Side chains at a nanobody interface with a Rap1a domain protein

The target was the Rap1a immunity protein domain-containing protein from Leisingera sp. ANG-M7.

Target sequence: MIAAALITACSSAAHANNLTGNDLHRMCNQHEGSDLLNSACAFWVIGAWEGMKWGAASVLFVANEGGSAAQINQDVNLILGTCAPESATWEQQTDVFAKYLADHPETRHDSARSLLLASGREAFPCGGTN

Starting nanobody, numbered sequentially along the chain: QVQLVESGGGLVQAGGSLRLSCAASGSFSSLNAMGWYRQAPGKERELVAAINNVGVARYADSVKGRFTISRDNAKNTVYLQMNSLKPEDTAVYYCNFERLVLAGGRFYDEDYWGKGTPVTVSS

Co-folded model of the target and the binder:
Amino acid sequence: MIAAALITACSSAAHANNLTGNDLHRMCNQHEGSDLLNSACAFWVIGAWEGMKWGAASVLFVANEGGSAAQINQDVNLILGTCAPESATWEQQTDVFAKYLADHPETRHDSARSLLLASGREAFPCGGTN
Amino acid sequence: QVQLVESGGGLVQAGGSLRLSCAASGSFSSLNAMGWYRQAPGKERELVAAINNVGVARYADSVKGRFTISRDNAKNTVYLQMNSLKPEDTAVYYCNFERLVLAGGRFYDEDYWGKGTPVTVSS
Repeated sequence: MIAAALITACSSAAHANNLTGNDLHRMCNQHEGSDLLNSACAFWVIGAWEGMKWGAASVLFVANEGGSAAQINQDVNLILGTCAPESATWEQQTDVFAKYLADHPETRHDSARSLLLASGREAFPCGGTN
Repeated sequence: QVQLVESGGGLVQAGGSLRLSCAASGSFSSLNAMGWYRQAPGKERELVAAINNVGVARYADSVKGRFTISRDNAKNTVYLQMNSLKPEDTAVYYCNFERLVLAGGRFYDEDYWGKGTPVTVSS
């Protein structure tokens, strides 16, 4: 009884936390005008980016004896491997991710977070200009 | 939005000790650092010591080995233990609180300063 209840609770949480590129492709590109799916796409993208940025910043705090916000922003971009312009909107970054999913169907079985990073690295690489 | 109250300054003889405290009020869910700066008459304000919310501390070279910064996160209070004080340590000591804010996908600094607490080290 206790084991069955714990398995059920864990299963519900695990499904919510383990999204793939297929799940996000459905939300971002195949929502068929559904406001719910379209909103889920946008909010997931925003939340995932912000979560990864806070995670990187937290590591920089431990590894770095100090730093300005300007230095943190630069270092976070380098850690994540993507350098979106300051003026890039969340709508634009959501569109970038949606296009990446459409263009790379062979990758959609992978973690949605991994594909989000790959999309940013493709669209906004940090190298190649001084 | 963050208020800082310093205490513990005063007059002390060379070779003596003082302990400064700075209590911060407000929201502290962000990554942040607290520290002490000092300004002597006719000089620019300089860093003395700082400590971030995960416990990493740094010191000015002139105070290493004599001063120790520590932090009680439960009380949102930073302490500066000043030992082997010299006349050159005479200054107004200011508490500083700095935090990161994430807005629009970018981090920004927010800085807060105390009013200062004077420390005088007599020969």

All structures and binding outcomes here were computer predictions, not measurements.

Round 1 tested N52Y/L100W, which was predicted to bind less tightly than the running best, the starting nanobody. The binder's N52 had hydrogen-bonded to the backbone of target F61, while its L100 lay against target F61, A69 and I72. The variant could not be placed reliably, so crowding by the larger rings was only a guess.

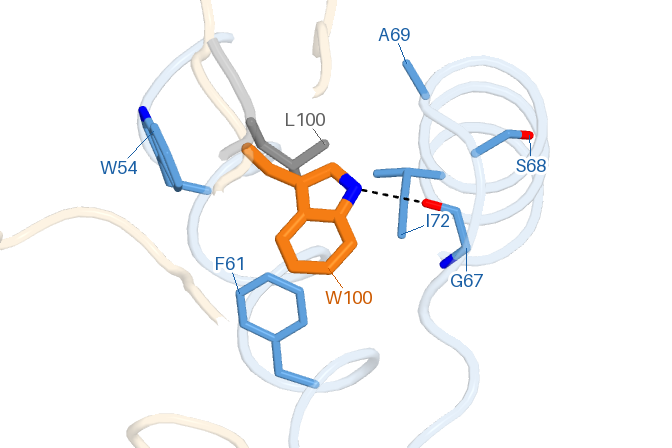
L100W near target F61, A69 and I72, with the old side chain gray, the new one orange and target residues blue. Dashes in these pictures mark polar contacts in a single prediction; the text counts only contacts that most of the models share.

In round 2, there was reason to expect weaker binding from F107L/Y108F. In the binder's CDR3 loop, F107 had nestled among target K53, W54, A57, I72 and N73, whereas Y108 only grazed A69. The new binding arrangement was uncertain, but leucine may have filled that broad site less well than a ring.

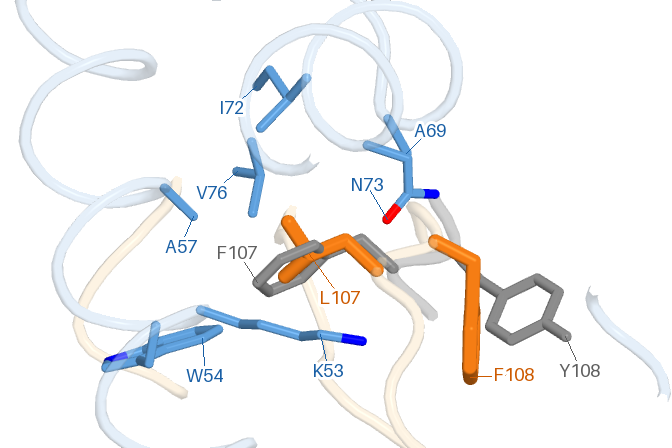
F107L/Y108F near target K53, W54, A57, A69, I72 and N73.

With L31I/R106G in round 3, predicted affinity fell. The binder's L31, in CDR1, had rested on target W54, A57, S58 and F61, and its R106 had formed a salt bridge with target E86. No dependable complex emerged to show whether isoleucine's different branching or the loss of arginine mattered.

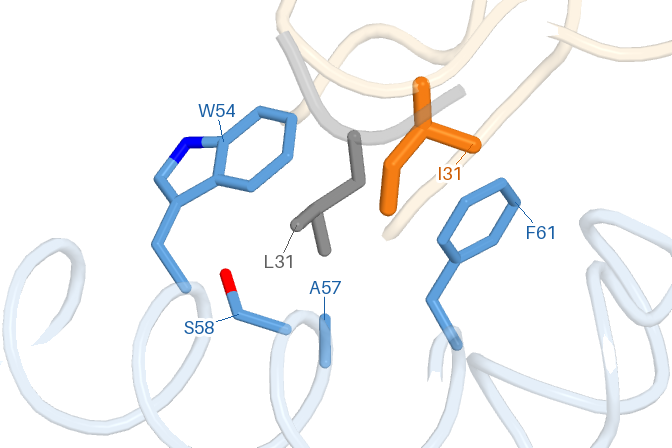
L31I near target W54, A57, S58 and F61.

Round 4's N32L/L100Q made a poorer binder in the model. The binder's N32 had only brushed target F61, while glutamine at 100 brought a polar amide to a position facing hydrophobic residues. That mismatch was a plausible cause, although the variant's placement remained unresolved.

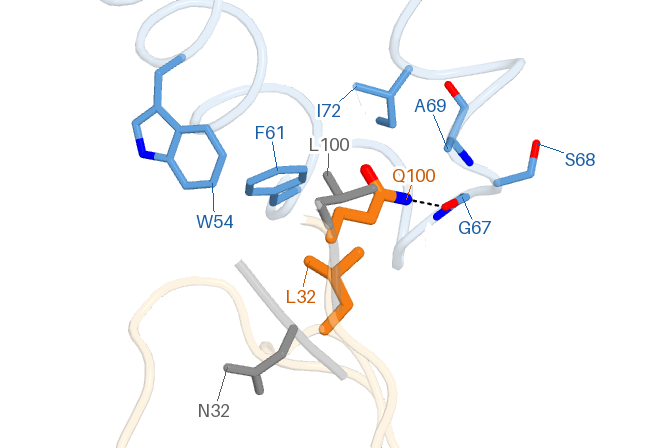
N32L/L100Q near target W54, F61, A69 and I72.

For L100W/L102V in round 5, computed affinity went down. The binder's L102 had reached target E50 and W54, which a shorter valine might struggle to do. Again there was no trustworthy complex, and neither mutation could be blamed individually.

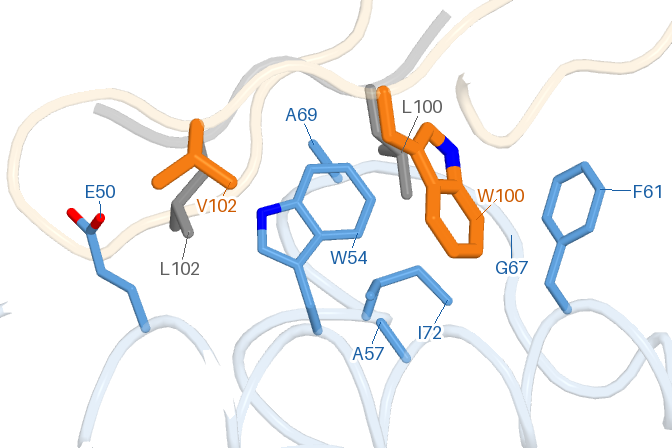
L100W/L102V near target E50, W54, F61, A69 and I72.

Round 6 brought V54F/D111E, predicted to bind far more tightly, and the pair became the running best. In CDR2, the binder's F54 touched target F61 and V62, just as valine had. Binder position 111 made no lasting contact either way, and its D109 lost touch with target S68. A larger ring may have covered the hydrophobic patch better, but the contacts alone did not explain so large a gain.

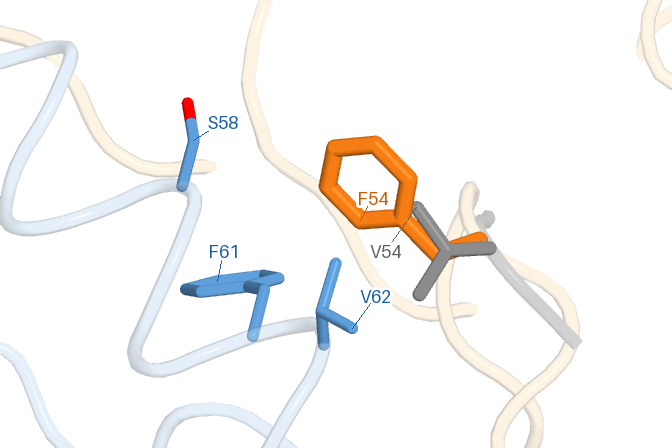
V54F near target S58, F61 and V62.

In round 7, F54L/R106K was expected to weaken binding. The binder's L54 kept target F61 but lost V62. Its K106 formed a salt bridge with target E86 but gave up arginine's contact with N73. The charge pair apparently did not compensate for the reduced packing.

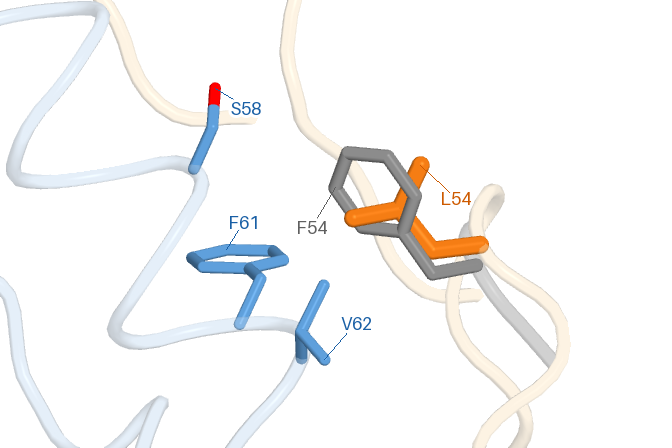
F54L near target S58, F61 and V62.

Once L102G/F107S was introduced in round 8, predicted affinity dropped sharply. These mutations stripped the binder of large hydrophobic side chains that had both leaned on target W54. The model found no convincing arrangement, consistent with this part of CDR3 serving as an anchor.

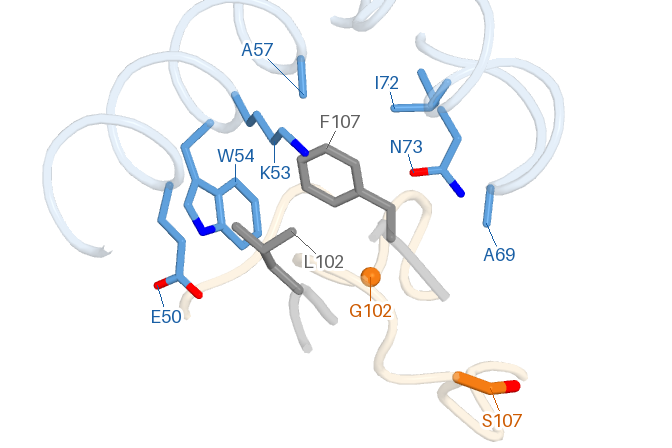
L102G/F107S near target E50, K53, W54 and I72, with the variant laid onto the earlier design's pose.

Relative to the running best, round 9's L31V/L100Y was a poorer binder in the model. The binder's V31 retained target W54 and F61 but lost A57 and S58. Its Y100 kept target F61 and hydrogen-bonded to the backbone of G67, yet left W54, A69 and I72. The new bond seemingly could not replace the lost hydrophobic contact.

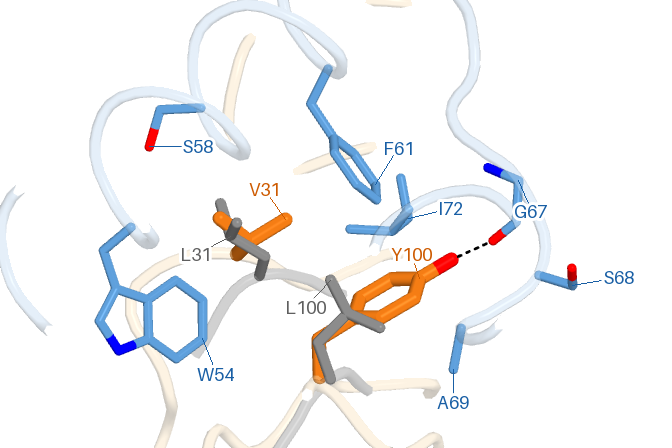
L31V/L100Y near target W54, S58, F61, G67, A69 and I72.

For A33S/R106Y in round 10, computed affinity went up, and both mutations were carried forward. Binder residue 33 had no consistent target contact before or after. Its Y106 lay against target N73 and E86, as arginine had, and neighboring Y108 gained a hydrogen bond to E86. The ring may have helped position that neighbor, though its effect was not isolated.

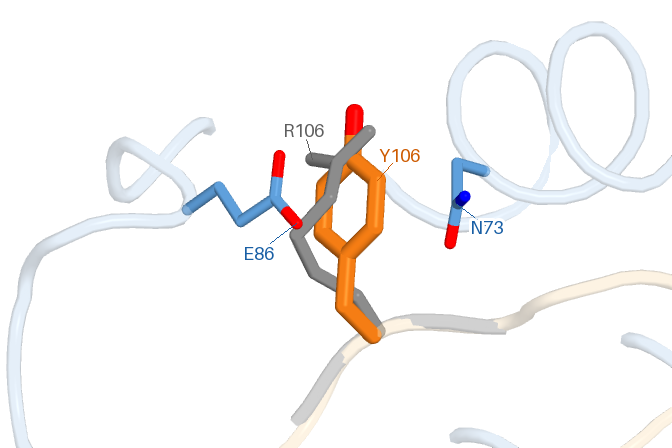
R106Y near target N73 and E86.

Round 11's N53H/Y106D was predicted to bind far less tightly. Binder residue 53 skimmed target F61 both before and after. Its D106, however, lost tyrosine's packing against target N73 and E86 and set a negative charge beside that glutamate. Repulsion was a likely contributor.

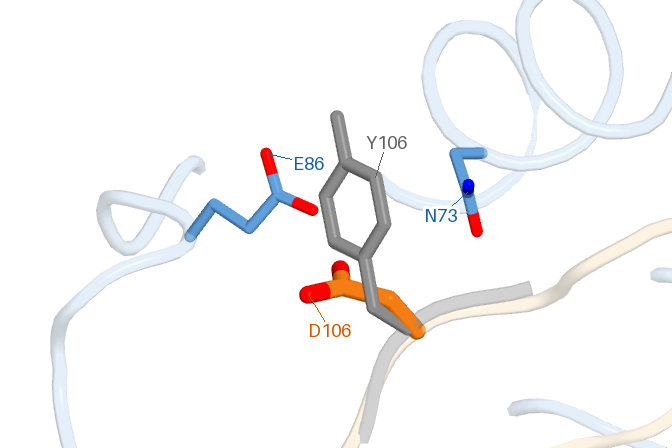
Y106D near target N73 and E86.

In round 12, there was reason to expect much weaker binding from N52M/Y106R. The binder's M52 touched target F61 and E65 but lacked asparagine's hydrogen bond to the F61 backbone. Its R106 made a salt bridge with target E86, while its Y108 lost the hydrogen bond there. Either mutation could have contributed, but restoring the charge pair was evidently not enough.

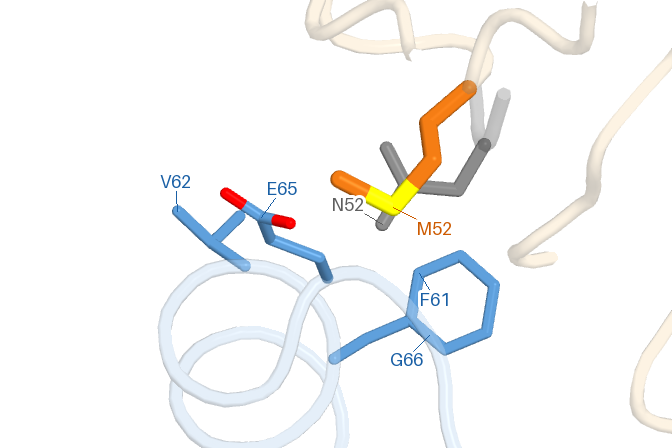
N52M near target F61, V62, E65 and G66.

With A57P/E98H in round 13, predicted affinity rose, giving a new running best. The binder's P57 only brushed target E65, like the alanine before it, and its H98 newly grazed target G67. Elsewhere, binder F54 gained target S58 while binder L100 lost W54. Proline may have stiffened CDR2, or removing an acid may have helped, but these small contact changes offered no clear explanation.

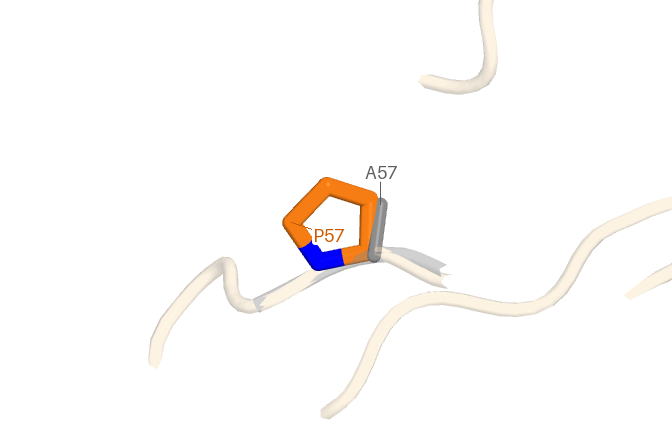
The binder's A57P, with no target residue close enough to be drawn.

Round 14's L31V/N52T made a roughly equivalent binder in the model and was not kept. The binder's V31 lost target A57. Its T52 touched target F61 and E65 without asparagine's hydrogen bonds to their backbones. Meanwhile, binder R58 gained a hydrogen bond to the E65 backbone and binder L100 regained target W54, perhaps offsetting those losses.

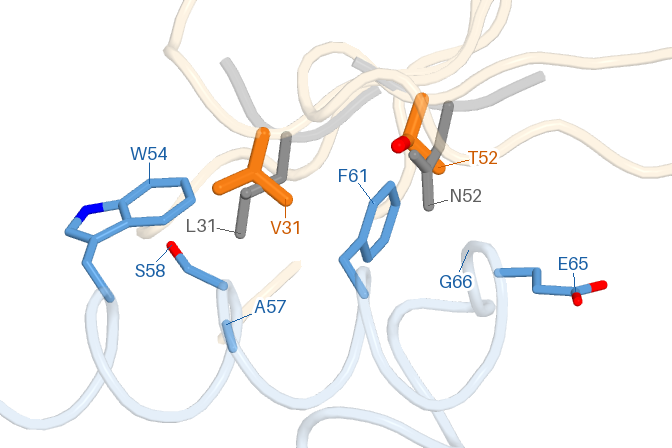
L31V/N52T near target W54, A57, S58, F61 and E65.

For L31V/R58K in round 15, computed affinity went down. The binder's V31 lost target A57 and S58, although its L100 regained W54. Its K58 kept arginine's contact with target E65 and added a salt bridge. Since L31V had been tolerated alongside N52T, valine alone could not safely be blamed.

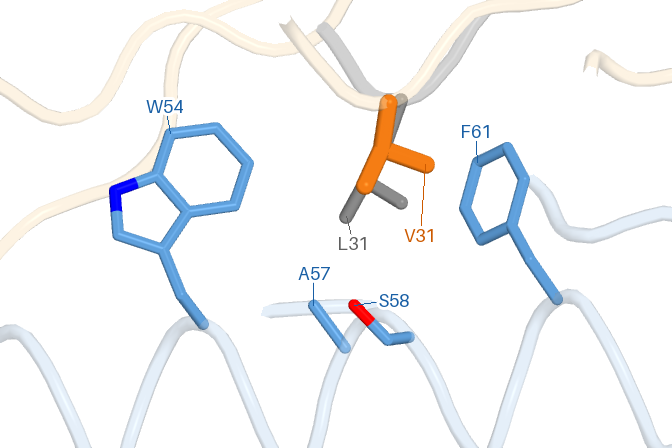
L31V near target W54, A57, S58 and F61.

The best design overall came from round 13 and carried A33S/V54F/A57P/E98H/R106Y/D111E. It was predicted to bind far more tightly than the starting nanobody, through a confidently modelled interface.

Final sequence: QVQLVESGGGLVQAGGSLRLSCAASGSFSSLNSMGWYRQAPGKERELVAAINNFGVPRYADSVKGRFTISRDNAKNTVYLQMNSLKPEDTAVYYCNFHRLVLAGGYFYDEEYWGKGTPVTVSS

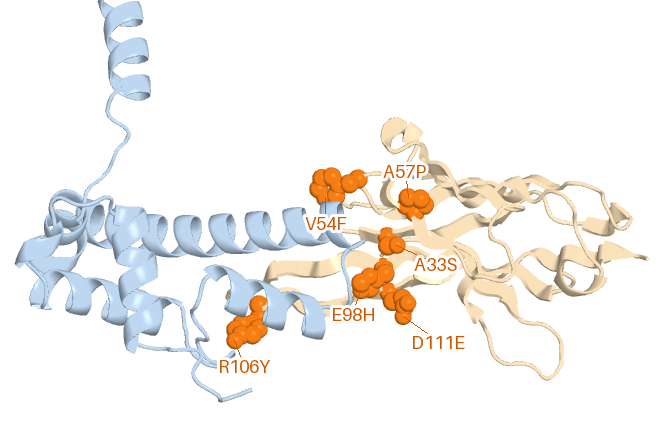
The whole final complex, with the target pale blue, the binder pale orange and side chains that differ from the start as orange spheres.

The predictions favored hydrophobic coverage of the target's helical surface around W54, F61 and I72. On the binder, that meant leucines at 31, 100 and 102 and phenylalanines at 54 and 107. Around this core, they favored tyrosines at 106 and 108 beside target E86, with N52 or possibly threonine near target F61 and E65. Binder G105, F107 and D109 supplied further hydrogen bonds to target K53, N73 and A69, respectively.

With the caveat that mutations were always tested in pairs, the predictions argued against large rings or a polar amide at binder position 100, smaller side chains at 102 and 107, and an acid at 106. Close packing appeared to suit this target better than added charge pairs, since no variant that gained a salt bridge improved predicted binding.